User: The target is a DUF3223 domain-containing protein from Burkholderiales.

Target sequence: MTISVDVGEVRFSSKTELTSYLRNLIANYPIGSQVSAADRGFLLRLFDFHPDATRKFSGGITDIEVRLDEYGNKRFHLLRPDGSNEEISWTKCVGNAKAAR

Starting antibody Fv: VH: EVQLQESGPSLVKPSQTLSLTCSVTGDSVTSGLWSWIRKFPGNKLEYMGYIFDDGSTNYHPSLKSRISITRDTSKNQYYLQLNSVTTEDTATYYCARALGSYWGQGTSVTVSS VL: DIVLTQSPATLSVTPGDSVSLSCRASQSIRSNLHWYQQKSHESPRLLIKYATTRMSGIPSRFSGSGSGTDFTLSINSVETEDFGMYFCQQPLLDQVTFGGGTKLEIK

Modelled complex:
């Protein structure tokens, strides 16, 4: 059974549709680039689903960067005001997403 | 764990096409990003390009007109093709996971008439 | 193109010395800087990713620092196995560039 998911004001008909959207989104960002303002707003709403969101956001977030890990996968990294950064898994966010009402 | 091994000719004539194979074990070429990097005489490294998990490619601008990176997922291999080589393409060629988190052993290619 | 300038070109030391290798970028790359080691007759090996993160299995005597344009690889108490070439790399905007390298050799 599929469930629809809302990310901010954007509705996805299933977690599969959201996954496909996110794969395409990150694939189109060059390594080392920061995401657009529109995508940052969307991604911050997605990241609210992360199981560890409270801790990951606690220092504030100035931007989101795309980095390459050692396995050759693109990852989102939260950039903080103090210059630090931390990886955040969009797949965990999709997995933890609540059904739309 | 992951292993990469380059294979191909050690000598290519000017104006010909250089074709190299990277054989990968321990991970799938459809997982993540896989690159080609070369080292010129004099220890100068040059990134050439990569293939990403969806099959899309990125090439160094100076090579874009003559480079092609492809893959064969059933053999777990990816390939470098460099057209119209000159003596300035003489180098050791490496395949690499990501942008160099793990490297093959390298293969020496000389371009000479 | 983002140019990475490594200095010095050659660094001659005695085992036990501590050293610093410099990599300078022509424009800010934030923390997007990797360090590689290449010993004679070996392939390059990734030491430090993203300026400061040591890869698994790399001895703690290696450390990276810096951000923006100025980056340093430090080796605390050089061992005989550390001699070889060291390269920096930046991955910004999918236009990867390498520095010219620093040769670490025995005095």
């Amino acid at each position: 059974m599929t469930i629809s998911v809302d990310v901010g004001e954007v509705r996805f008909s299933s977690k599969t549709e959201l996954t496909s959207y996110l794969r395409n989104l990150i694939a189109n960002y060059p390594i080392g680039s920061q995401v657009s303002a529109a995508d940052r707003g969307f991604l911050l709403r997605l990241f609210d689903f992360h199981p560890d969101a409270t801790r990951k956001f606690s220092g504030g977030i100035t931007d989101i960067e795309v980095r390459l890990d050692e396995y050759g996968n693109k990852r989102f990294h939260l950039l903080r005001p103090d210059g630090s950064n931390e990886e955040i898994s969009w797949t965990k966010c999709v997995g933890n997403a609540k059904a739309a009402r | 764990e992951v292993q990469l091994q380059e294979s191909g000719p050690s000598l290519v004539k000017p104006s010909q096409t250089l074709s190299l194979t990277c054989s990968v074990t321990g991970d799938s070429v459809t997982s993540g990003l896989w690159s080609w990097i070369r080292k010129f005489p004099g220890n100068k490294l040059e990134y050439m390009g990569y293939i990403f998990d969806d099959g899309s490619t990125n090439y160094h601008p100076s090579l874009k007109s003559r480079i092609s990176i492809t893959r064969d997922t059933s053999k777990n291999q990816y390939y470098l093709q460099l057209n119209s080589v000159t003596t300035e393409d003489t180098a050791t060629y490496y395949c690499a996971r990501a942008l160099g988190s793990y490297w093959g052993q390298g293969t020496s290619v000389t371009v000479s008439s | 193109d983002i140019v990475l300038t490594q200095s010095p070109a050659t660094l001659s030391v005695t085992p036990g010395d501590s050293v610093s290798l410099s990599c300078r970028a022509s424009q800010s790359i934030r923390s997007n800087l990797h360090w590689y080691q290449q010993k004679s007759h070996e392939s390059p090996r990734l030491l430090i990713k993203y300026a400061t993160t040591r890869m698994s299995g790399i001895p703690s005597r290696f450390s990276g620092s810096g951000s923006g344009t100025d980056f340093t690889l430090s080796i605390n108490s050089v061992e005989t196995e550390d001699f070889g070439m060291y390269f920096c790399q930046q991955p910004l905007l999918d236009q990867v560039t390498f520095g010219g390298g620093t040769k670490l050799e025995i005095k």

All structures and outcomes here are computed predictions, untested by experiment.

The first trial is L:R30N, with each chain numbered sequentially, H: and L: marking the heavy and light chains, and target residues unprefixed. What happens?

Reply: L:Arg30 forms a salt bridge with Glu65, hydrogen-bonds to the Gly32 backbone and rests against Gln34. With asparagine, predicted affinity decreases sharply. L:Asn30 makes no lasting contact, and L:Asn32 loses its hydrogen bond to Glu65. Asparagine probably lacks the necessary reach and charge. The starting design remains the parent.

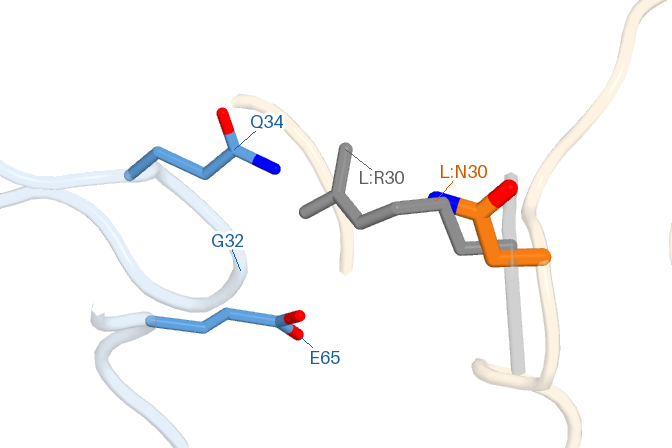
L:R30N near Gly32, Gln34 and Glu65, with the old side chain gray, the new one orange and target residues blue. Each close-up shows one of several predicted models, with close polar atoms joined by dashes; the text follows the consensus of the predictions, so the two can differ.

User: What about H:G32T/L:L93W?

Reply: H:Gly32 grazes Tyr71, Gly72 and Asn73, while L:Leu93 shares a backbone hydrogen bond with Ile31. The pair is predicted to be very damaging. No reliable pose emerges, so crowding by either larger side chain is only a guess.

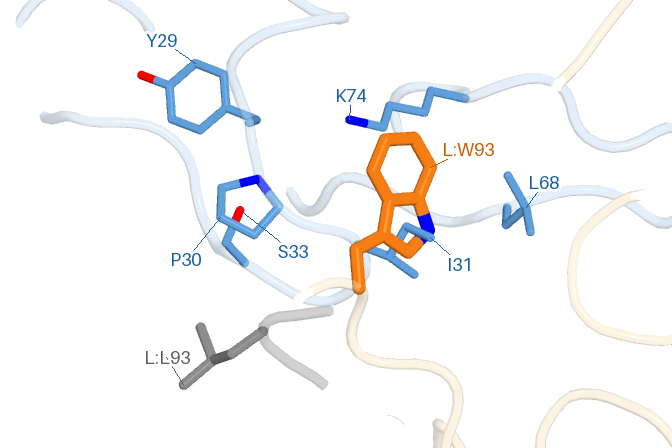
L:L93W overlaid on the parent's pose, near Pro30, Ile31 and Ser33.

User: How does H:F52R/L:D94P fare?

Reply: H:Phe52 lies against Ala27 and Lys74; L:Asp94 touches Pro30 and hydrogen-bonds to the Ile31 backbone. The modelled interaction gets much weaker, and the binder's placement becomes uncertain. Arginine might repel Lys74, or proline might distort CDR-L3.

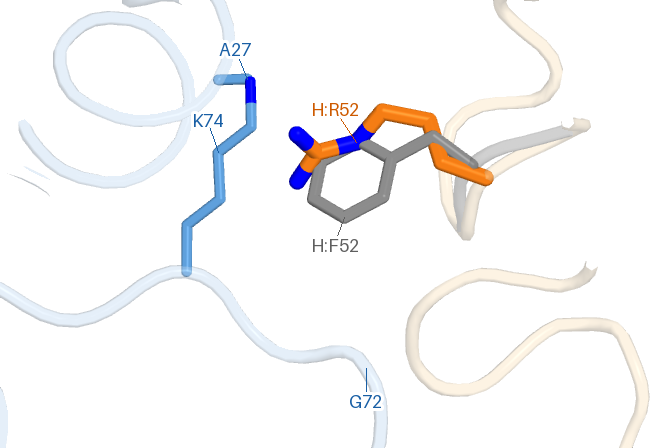
H:F52R overlaid on the parent's pose, near Ala27, Gly72 and Lys74.

User: And H:S101K/L:L93P?

Reply: H:Ser101 contacts Glu70 and hydrogen-bonds to its backbone, and L:Leu93 pairs with the Ile31 backbone. These mutations are expected to hurt badly. The new contacts cannot be assigned. Proline could disturb the backbone pairing, or lysine may not fit where serine does.

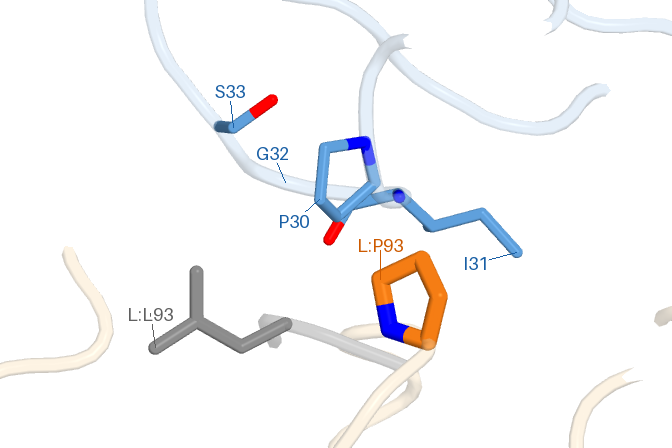
L:L93P overlaid on the parent's pose, beside Pro30 through Ser33.

User: What does H:A98S/L:Y50F do?

Reply: H:Ala98 brushes Leu68, Asp69, Glu70 and Gly72. L:Tyr50 leans on Arg67 and hydrogen-bonds to the Leu68 backbone. The variant is far inferior by the score, with no dependable pose. Losing the tyrosine hydroxyl may matter, but the serine could also be responsible.

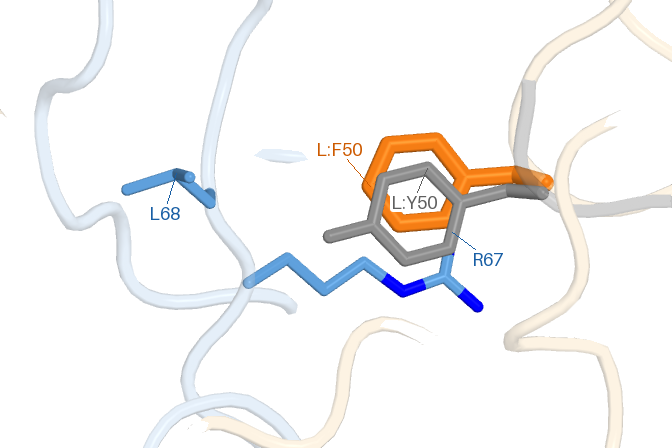
L:Y50F overlaid on the parent's pose, beside Arg67 and Leu68.

User: What happens with L:Y50L/L:P91I?

Reply: L:Tyr50 engages Arg67 and Leu68, and L:Pro91 sits against Ile31. Predicted affinity decreases steeply. The geometry is uncertain, though leucine offers neither tyrosine's ring nor its hydroxyl, which may contribute.

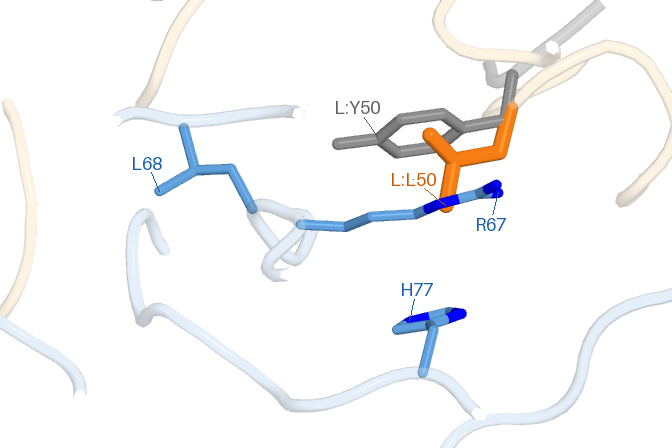
L:Y50L with Arg67, Leu68 and His77.

User: How about L:D94N?

Reply: L:Asp94 meets Pro30 and the Ile31 backbone. The mutation is predicted to be highly damaging and leaves no trustworthy pose. Since the two side chains are similar in size, the carboxylate probably matters, through its charge or as a hydrogen-bond acceptor.

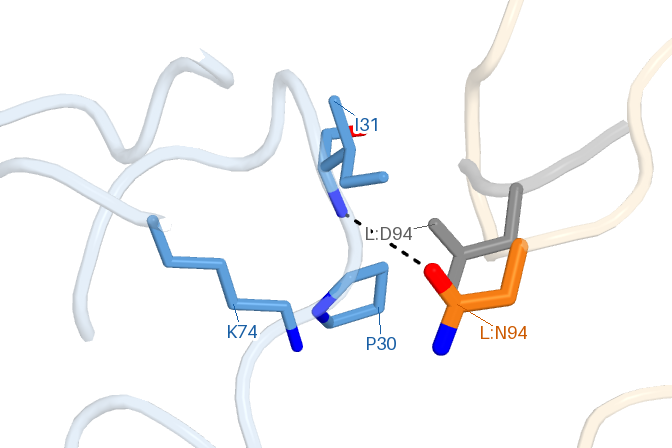
L:D94N with Pro30, Ile31 and Lys74.

User: And H:A98L?

Reply: H:Ala98, in CDR-H3, lightly touches the turn between Leu68 and Gly72. With leucine, the modelled interaction gets far weaker. No clear arrangement emerges; perhaps there is too little room for a branched side chain.

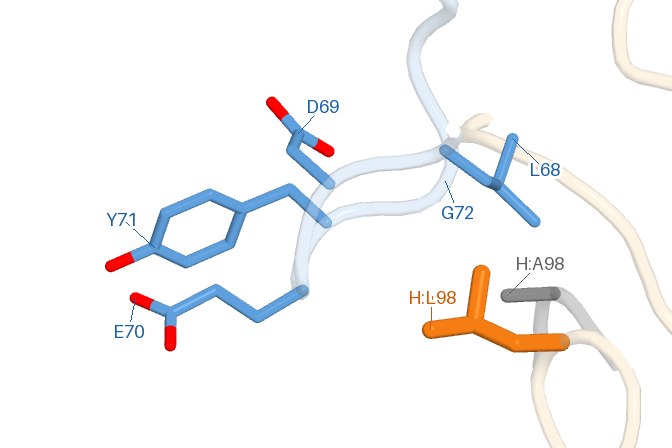
H:A98L beside Leu68 through Gly72.

User: What about H:A98G?

Reply: This removes the alanine methyl group beside the same turn. It is expected to hurt greatly, again without a reliable pose. Crowding cannot explain this result, but glycine may loosen the loop or leave a gap.

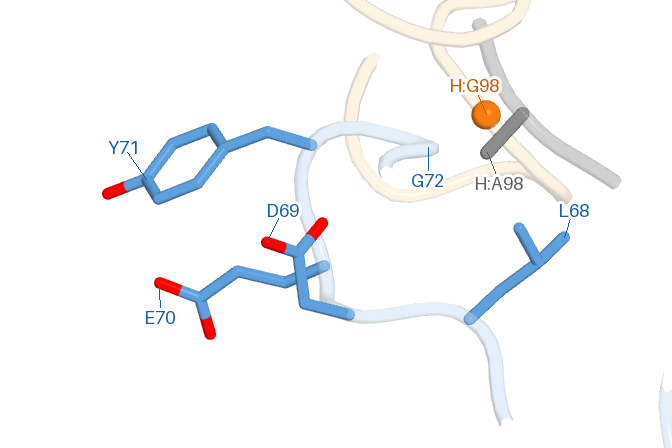
H:A98G beside Leu68 through Gly72.

User: How does H:F52D/L:L92R fare?

Reply: H:Phe52 contacts Ala27 and Lys74, and L:Leu92 touches Gly32. Predicted affinity increases, and this variant becomes the parent. H:Asp52 has no stable contact, L:Arg92 still touches Gly32, and H:Arg97 gains a hydrogen bond to the Tyr71 backbone. That bond may contribute, but the contacts explain little, and neither mutation can be credited alone.

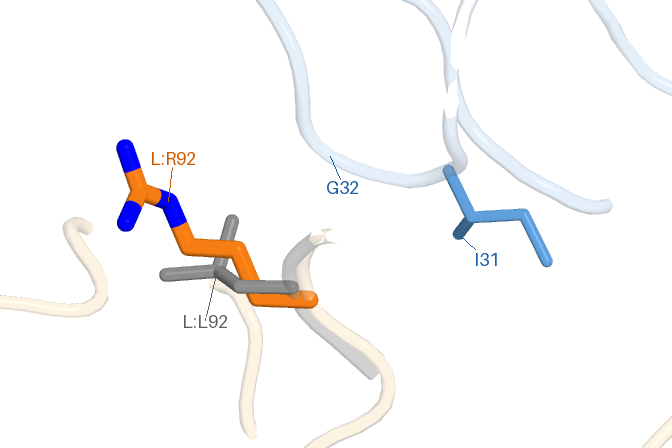
L:L92R with Ile31 and Gly32.

User: What does H:G32E/L:Y50Q do?

Reply: In this parent, the H:Gly32 backbone hydrogen-bonds to Asn73, and L:Tyr50 still holds Arg67 and Leu68. By the score, the variant is greatly inferior, and its placement is unresolved. Glutamate might crowd the turn, or glutamine might replace the aromatic packing poorly.

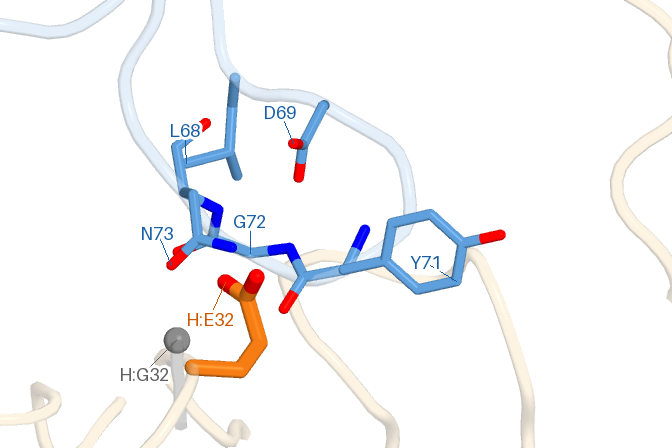
H:G32E overlaid on the parent's pose, near Tyr71, Gly72 and Asn73.

User: And H:D52Y/L:L93N?

Reply: H:Asp52 has no steady partner, while L:Leu93 touches Pro30 and Ser33 and pairs with the Ile31 backbone. The modelled interaction gets stronger, so both mutations carry forward.

H:Tyr52 lies against Ala27 and Lys74 and hydrogen-bonds to the Lys74 backbone. L:Asn93 keeps only the Ile31 bond. H:Leu33, H:Tyr50 and H:Leu99 now gather around Ile31, although the hydrogen bonds from H:Arg97 to Tyr71 and L:Arg30 to Gly32 disappear. The tyrosine's contacts and better burial of hydrophobic Ile31 plausibly outweigh those losses, but the two mutations' effects are not separated.

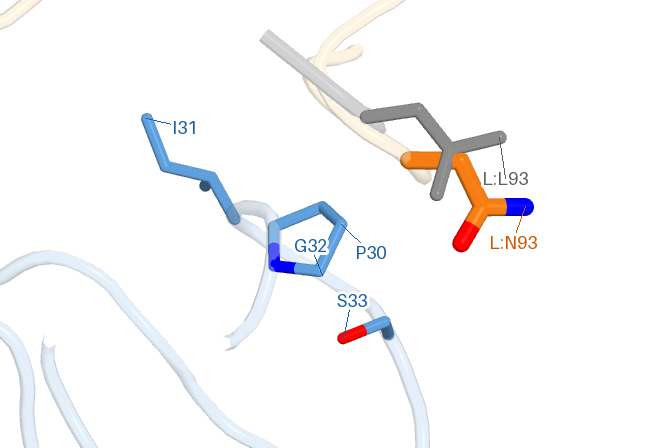
L:L93N beside Pro30 through Ser33.

User: What happens with L:P91F?

Reply: L:Pro91 rests on Ile31. The mutation is predicted to be advantageous and joins the parent. L:Phe91 only skims Ile31 and Gly32, but L:Arg30 regains its Gly32 hydrogen bond and L:Asn93 adds a backbone bond to Gly32, while L:Asn32 loses its bond to Glu65. The benefit may be indirect, with CDR-L3 settling differently against the target backbone.

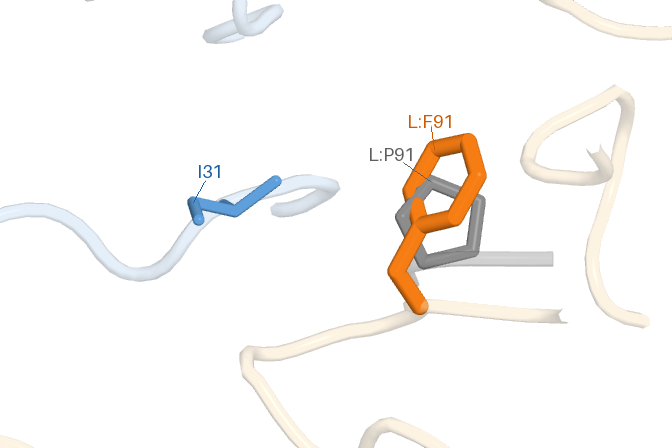
L:P91F beside Ile31.

User: How about H:A98W/L:R92G?

Reply: Both residues make only glancing contact, H:Ala98 with the Leu68 to Gly72 turn and L:Arg92 with Ile31 and Gly32. Predicted affinity decreases greatly, and no convincing pose remains. Tryptophan's bulk or glycine's flexibility could be the cause.

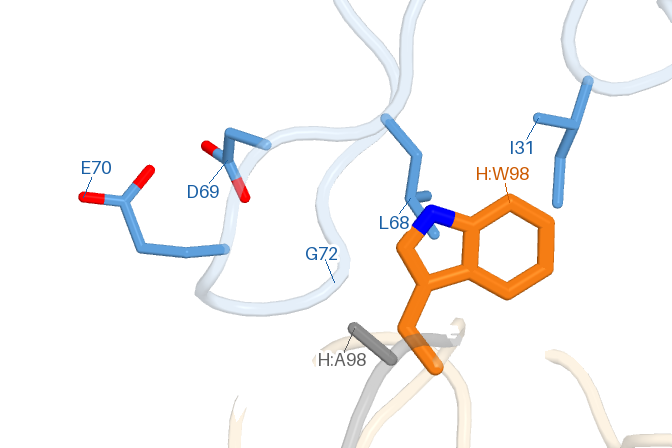
H:A98W overlaid on the parent's pose, near Ile31, Leu68, Glu70 and Gly72.

User: What does H:G32D/H:Y52W do?

Reply: H:Gly32 grazes Tyr71 through Asn73, and H:Tyr52 engages Ala27 and Lys74. The pair is expected to hurt severely. H:Asp32 touches Asn73 and forms a backbone bond with Tyr71. H:Trp52 contacts Ile31, Leu68 and Lys74 but lacks tyrosine's hydrogen bond and Ala27 contact. L:Asn32 gains a bond to Gly32, yet H:Leu33 loses its Ile31 contact and Gly72 backbone bond, and L:Met55 leaves Glu70. The larger residues seem to displace more useful contacts than they create.

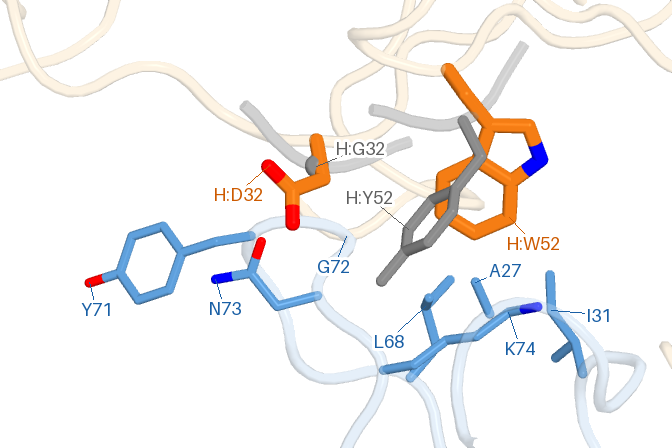
H:G32D/H:Y52W with Ala27, Ile31, Leu68 and Tyr71 through Lys74.

User: And H:A98W alone?

Reply: H:Ala98 still brushes Leu68, Asp69, Glu70 and Gly72. The modelled interaction gets much weaker. H:Trp98 reaches Leu68 and L:Asn32 regains its Glu65 bond, but H:Leu33 loses both its packing and its backbone bond with Gly72, and H:Tyr52 leaves Ala27. The large ring probably pushes the neighboring heavy-chain loops off the target.

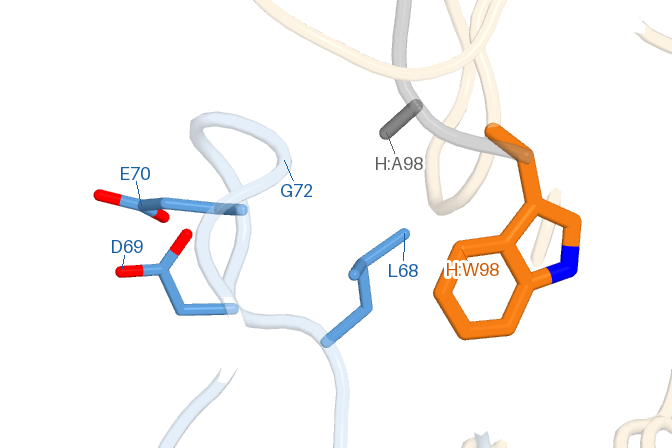
H:A98W with Leu68, Asp69, Glu70 and Gly72.

User: Which design is best overall, and what does this target want?

Reply: The best carries H:F52Y/L:P91F/L:L92R/L:L93N. It is far superior to the start by the score, and its interface is predicted with confidence.

Final sequence: VH: EVQLQESGPSLVKPSQTLSLTCSVTGDSVTSGLWSWIRKFPGNKLEYMGYIYDDGSTNYHPSLKSRISITRDTSKNQYYLQLNSVTTEDTATYYCARALGSYWGQGTSVTVSS VL: DIVLTQSPATLSVTPGDSVSLSCRASQSIRSNLHWYQQKSHESPRLLIKYATTRMSGIPSRFSGSGSGTDFTLSINSVETEDFGMYFCQQFRNDQVTFGGGTKLEIK

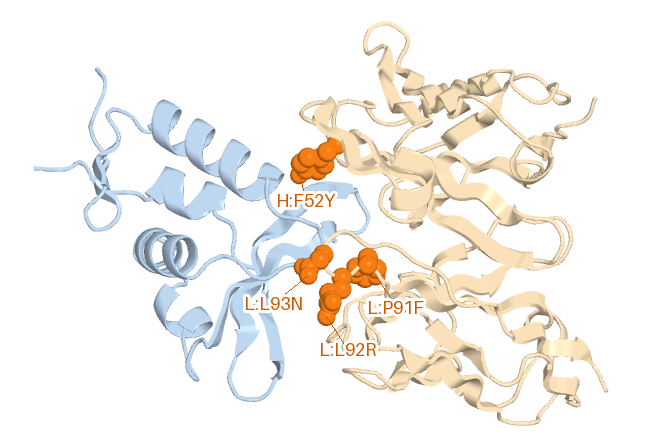
The final complex, with the target pale blue, the binder pale orange and side chains that differ from the start as orange spheres.

The predictions favor hydrophobic side chains around Ile31 and Leu68, supplied by H:Leu33, H:Leu99 and H:Tyr50, with H:Arg97 against Tyr71. They also favor hydrogen bonds to the target backbone: tyrosines at H:52 and L:50 combine these with packing, small polar H:Ser101 meets Glu70, H:Leu33 pairs with Gly72, and L:Asn93 and L:Asp94 hold the Ile31 loop. Long, positive L:Arg30 and L:Lys49 complement Glu65 and Glu70, and phenylalanine is preferred to proline at L:91.

The clearest changes to avoid, according to the predictions, are swapping L:Arg30 or L:Asp94 for neutral asparagine and replacing H:Ala98 with glycine or a bulky residue. Keeping H:Gly32, H:Ser101 and L:Tyr50 also looks prudent, though that evidence comes only from paired mutations.